Student: The target is a bacterial carrier domain-containing protein with this sequence: MTDEDIRSVLRDELGRIAPEIDFDRLDPSVDLREQADLDSMDVLNLLTALHQRLGVDIPESKAAALATVDAVVAYISSRRSGL

The starting nanobody, numbered sequentially along its chain, is: QVQLQESGGGLVQAGGSLRLSCAASGSIHIIFISGWYRQAPGKEREFVAGIDLVGDTNYADSVKGRFTISRDNAKNTVYLQMNSLKPEDTAVYYCAVRARLRGSRPGGSGSFNLYWGQGTQVTVSS

Tutor: All the structures and binding effects we discuss are computed rather than measured.

Student: The binder's Phe112, in CDR3, rests on the target's Asp70, Val73 and Ala74. What does Phe112→Tyr do?

Tutor: It is predicted to weaken binding. The mutant has no reliable pose, so the contacts cannot tell us why one added hydroxyl matters.

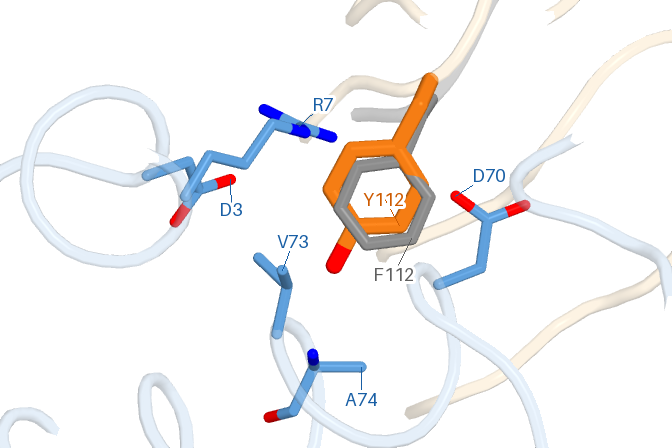
Phe112→Tyr near the target's Asp70, Val73 and Ala74, with the old side chain gray, the new one orange and target residues blue. Dashes in these pictures mark polar contacts in a single prediction; the description keeps to bonds found in a majority of the models.

Student: In CDR1, Phe32 lies against the target's Asp70, Ala71 and Ala74. What about Phe32→Lys?

Tutor: Predicted affinity decreases sharply, and the model cannot place the binder with confidence. Despite the nearby aspartate, a flexible, charged chain probably covers two alanines poorly.

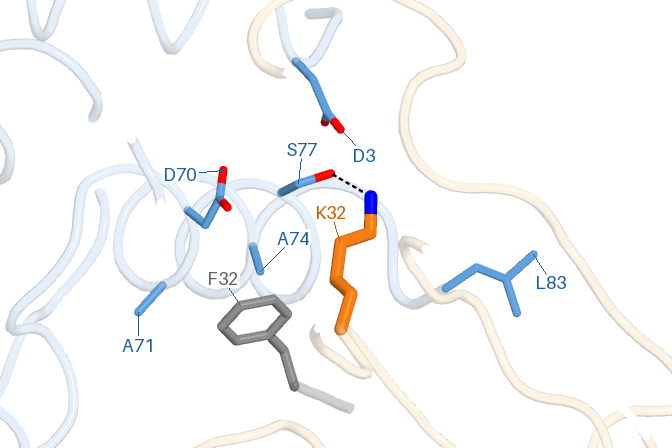
Phe32→Lys with the target's Asp70, Ala71 and Ala74.

Student: Gly35, also in CDR1, just grazes the target's Leu83. How does Gly35→Leu fare?

Tutor: It is predicted to be strongly deleterious. No dependable pose emerges, but there may simply be no room for a side chain.

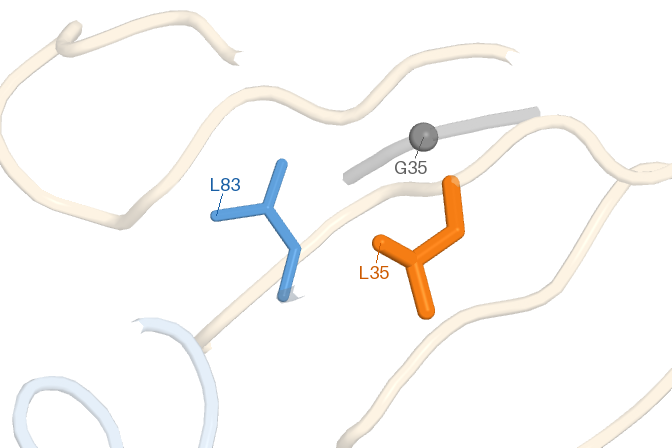
Gly35→Leu beside the target's Leu83.

Student: Ile33 in CDR1 packs against the target's Ser78 and Leu83. What follows from Ile33→Thr?

Tutor: Predicted affinity increases greatly, and this mutant becomes the current lead. Threonine only brushes those residues, while the binder's Arg98 gains packing against Leu83. A smaller side chain may let the target's C-terminal end settle more comfortably.

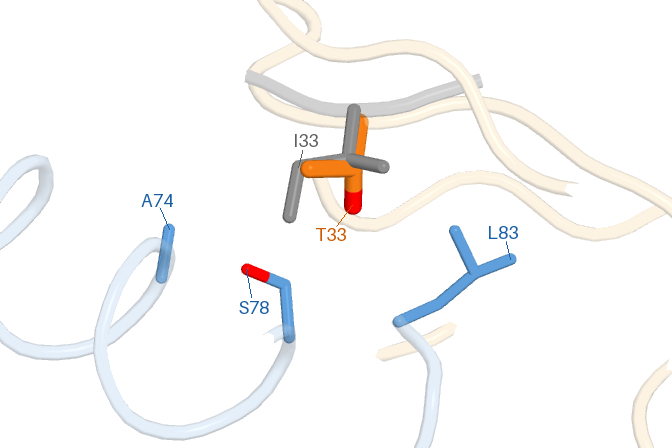
Ile33→Thr with the target's Ala74, Ser78 and Leu83.

Student: With Thr33 in place, Phe112 still covers the target's Asp70, Val73 and Ala74. What does Phe112→Tyr do now?

Tutor: Again it is predicted to weaken binding. Tyrosine keeps the packing on Asp70 and Val73, but meets Ala74 through a backbone hydrogen bond instead. That bond may not repay the cost of taking a hydroxyl out of water.

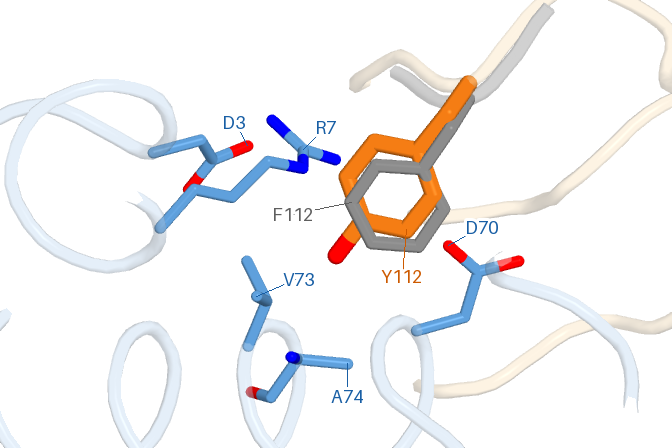
Phe112→Tyr in the Thr33 background, with the target's Asp70, Val73 and Ala74.

Student: Gly50 in CDR2 has only a glancing contact with the target's Leu83. And Gly50→Arg?

Tutor: The substitution is predicted to be deleterious. Arginine packs against the target's Ser78 and Leu83 and hydrogen-bonds to the backbone of Ser78 and Gly82. However, it sits near the target's Arg79, and the binder's Asp56 stops packing on the target's Lys62. Charge repulsion may outweigh the added contacts.

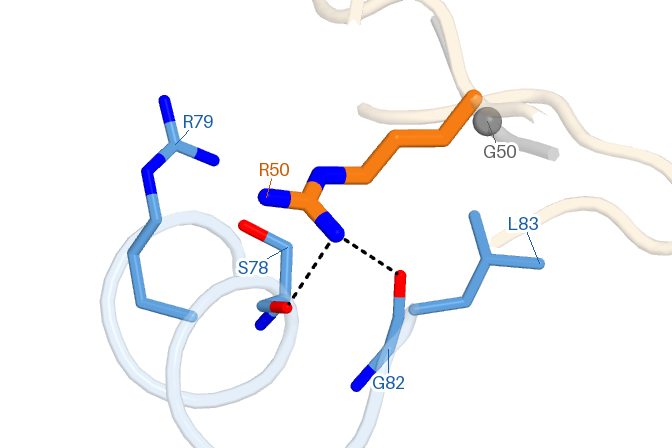
Gly50→Arg among the target's Ser78, Arg79, Gly82 and Leu83.

Student: What if Phe112, over the target's Asp70, Val73 and Ala74, is changed by Phe112→Pro?

Tutor: Predicted affinity falls steeply, with no trustworthy pose. Proline removes the aromatic ring and restricts the backbone, which could distort CDR3.

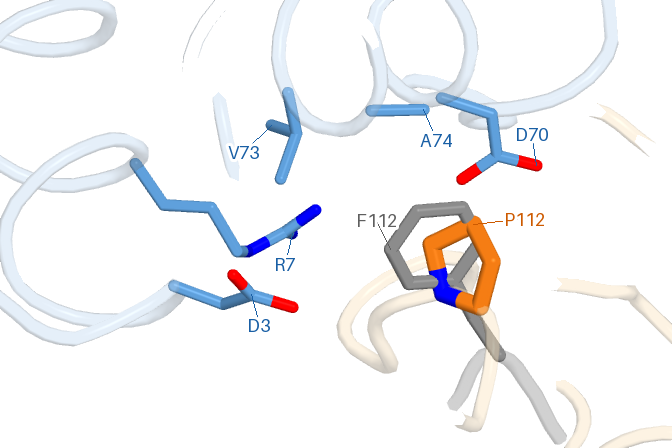
Phe112→Pro near the target's Asp70, Val73 and Ala74.

Student: Arg100 in CDR3 forms a salt bridge with the target's Asp70 and touches Pro28, though it lies near the target's positively charged Arg7. What about Arg100→Tyr?

Tutor: It is predicted to weaken binding greatly, and the binder's placement becomes uncertain. The salt bridge is probably worth more than any relief from repulsion.

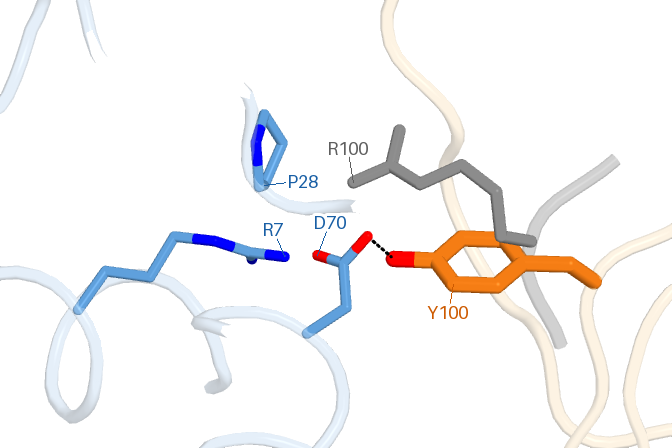
Arg100→Tyr with the target's Arg7, Pro28 and Asp70.

Student: Leu53 in CDR2 makes no consistent contact with the target. How does Leu53→Val do?

Tutor: It is predicted to strengthen binding, so Val53 joins Thr33 in the current lead. Valine packs against the target's Leu66, Ala74 and Tyr75, although the binder's Asp56 and Arg98 lose their packing on Lys62 and Leu83, respectively. The shorter, branched side chain seems to fit this hydrophobic patch better.

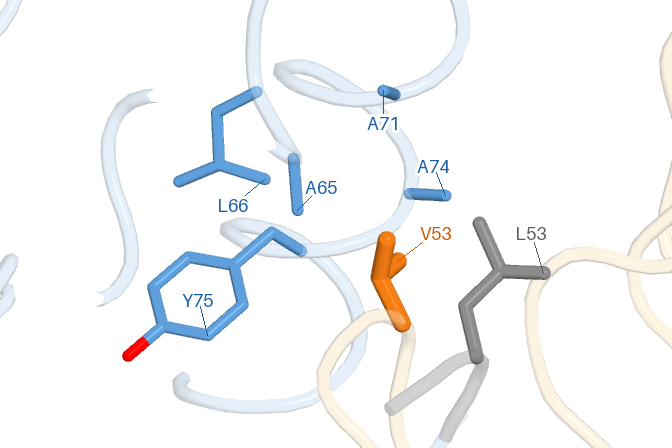
Leu53→Val with the target's Leu66, Ala74 and Tyr75.

Student: Leu114 in CDR3 leans on the target's Leu83. What happens with Leu114→Trp?

Tutor: Predicted affinity decreases greatly, and no convincing pose is found. Tryptophan is probably too bulky for the space around Leu83.

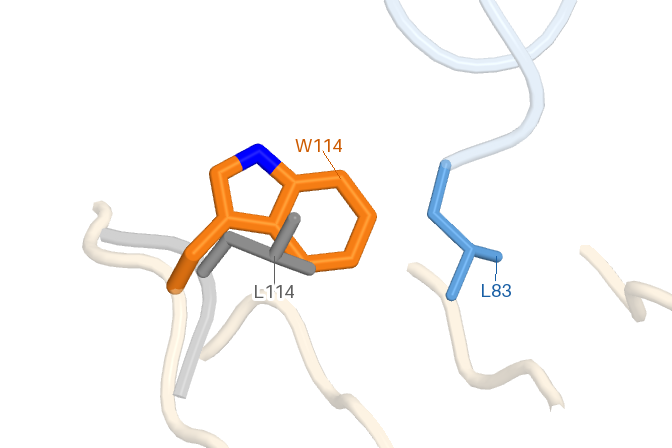
Leu114→Trp, laid onto the earlier design's pose, beside the target's Leu83.

Student: Back to Phe32, against the target's Asp70, Ala71 and Ala74. What does Phe32→Leu give?

Tutor: This mutant is predicted to be deleterious. Leucine touches the same residues, and the binder's Val54 gains packing on the target's Leu66, so the contacts alone don't explain it. Perhaps a flat ring covers this helix surface better.

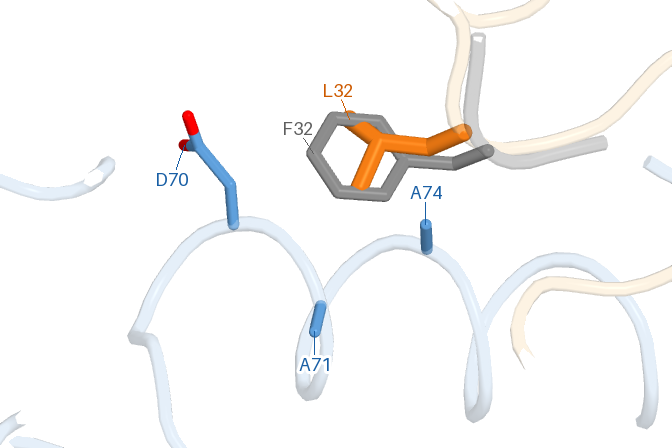
Phe32→Leu with the target's Asp70, Ala71 and Ala74.

Student: And Phe32→Tyr, at that same patch?

Tutor: Predicted affinity increases, and Tyr32 enters the current lead. It preserves the packing and adds a hydrogen bond to Asp70. Elsewhere, the binder's His29 hydrogen-bonds to the target's Ser29, while Val53 and Val54 gain packing on the target's Ala71 and Leu66, respectively. Unlike lysine or leucine, tyrosine keeps the ring, and its hydroxyl appears to have a well-placed partner.

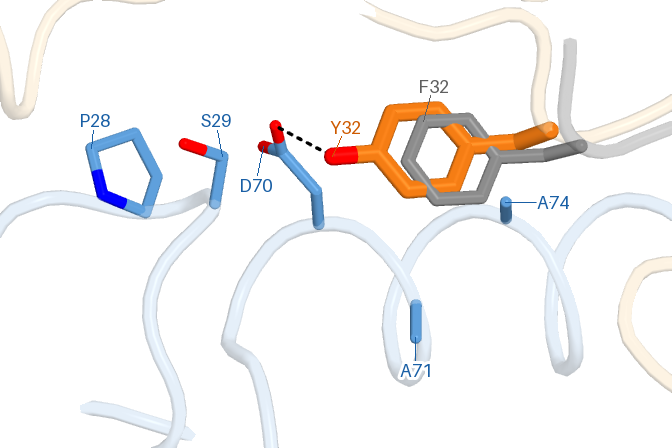
Phe32→Tyr with the target's Ser29, Asp70, Ala71 and Ala74.

Student: Thr33 now lightly touches the target's Ala74, Ser78 and Leu83. What about Thr33→Trp?

Tutor: It is predicted to weaken binding severely. Tryptophan packs against Ser78 and Leu83, but the binder's framework residue Tyr37 loses its hydrogen bonds to the backbone of the target's Ser81 and Leu83, and Val53 leaves Ala71. The large ring probably displaces the target's tail.

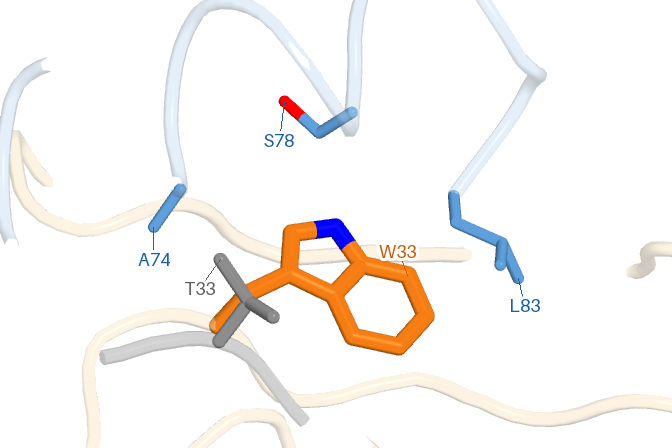
Thr33→Trp with the target's Ala74, Ser78 and Leu83.

Student: In the current lead, Phe112 sits on the target's Asp70 and Val73. How does Phe112→Ile compare?

Tutor: Predicted affinity decreases. Isoleucine keeps both contacts and adds Ala74, and the binder's Arg98 regains packing on Leu83. However, Tyr37 loses its bond to the Leu83 backbone, and Val53 loses Ala74. Taken with tyrosine and proline, this suggests the site prefers a plain aromatic ring.

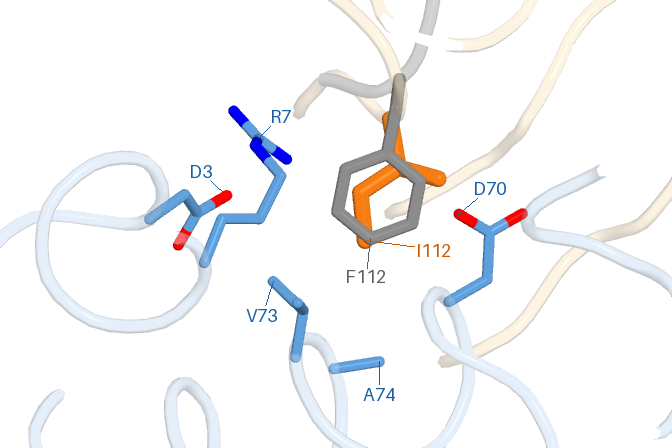
Phe112→Ile with the target's Asp70, Val73 and Ala74.

Student: What about Thr33→Tyr, where threonine skims the target's Ala74, Ser78 and Leu83?

Tutor: It is predicted to be strongly deleterious. Tyrosine packs on Ser78 and Leu83, the binder's Asp56 gains a salt bridge to the target's Arg79, and Arg98 bonds to the target's Ser77. Yet Tyr37 loses both bonds to the tail's backbone, and framework Phe47 lifts off the target's Gly82. As with tryptophan, crowding is the likely cause.

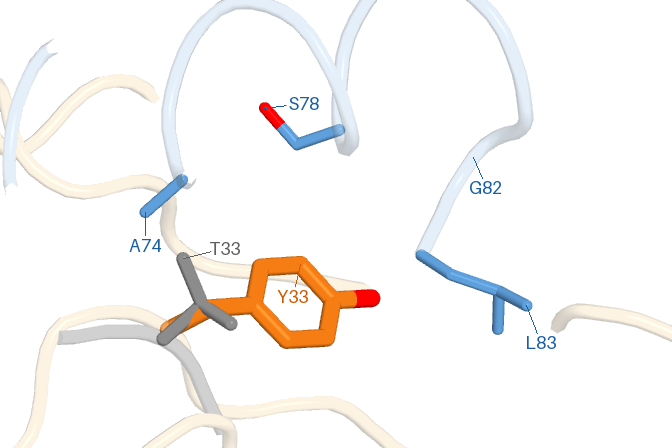
Thr33→Tyr with the target's Ala74, Ser78, Gly82 and Leu83.

Student: Gly35 still only grazes the target's Leu83. What does Gly35→Ala do?

Tutor: Predicted affinity drops sharply. Alanine packs against Leu83, but Tyr37 loses the same backbone bonds and Phe47 loses Gly82. Even a methyl group seems to intrude on the tail's space, consistent with the leucine result.

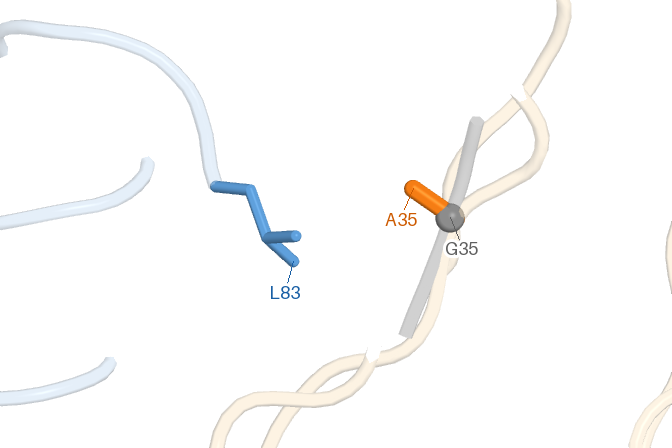
Gly35→Ala beside the target's Leu83.

Student: Ile30 in CDR1 makes faint contact with the target's Ser29. And Ile30→His?

Tutor: It is predicted to be neutral, so the current lead stays. Histidine has no consistent target contact, suggesting a peripheral position. Tyr37 loses its bond to the Leu83 backbone, so that loss alone need not be costly.

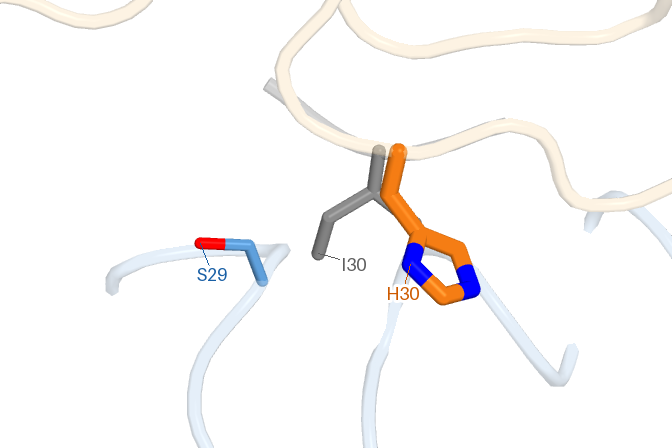
Ile30→His near the target's Ser29.

Student: Which design comes out best overall?

Tutor: The one carrying Phe32→Tyr/Ile33→Thr/Leu53→Val. Its predicted affinity is far higher than the starting design's, and its interface is modelled with confidence. Its sequence is: QVQLQESGGGLVQAGGSLRLSCAASGSIHIIYTSGWYRQAPGKEREFVAGIDVVGDTNYADSVKGRFTISRDNAKNTVYLQMNSLKPEDTAVYYCAVRARLRGSRPGGSGSFNLYWGQGTQVTVSS

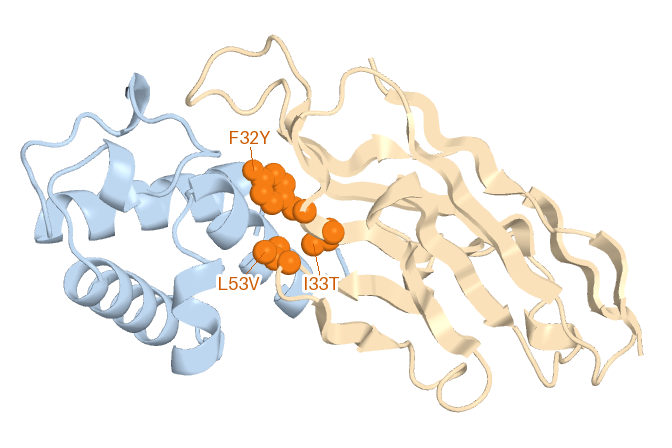
The final complex, with the target pale blue, the binder pale orange and side chains that differ from the start as orange spheres.

Student: So what does this target want from a binder?

Tutor: Over the target's helix from Asp70 to Ala74, the predictions favor two aromatic rings: tyrosine at binder position 32, hydrogen-bonding to Asp70, and phenylalanine at 112, against Val73. Arginine at 100 supplies a salt bridge to Asp70. Arg98 pairs with the target's Asp3, though that position is untested. At 53, a compact valine suits the patch formed by the target's Leu66, Ala71, Ala74 and Tyr75, with Val54 alongside.

The target's tail, Ser81 to Leu83, appears to need room to lie against the binder's Tyr37, Phe47 and Leu114. The predictions therefore favor a small residue such as threonine at 33, and glycine at 35. They argue against added bulk at 33, 35 or 114, arginine at 50 beside the target's Arg79, and giving up either ring or the charge at 100.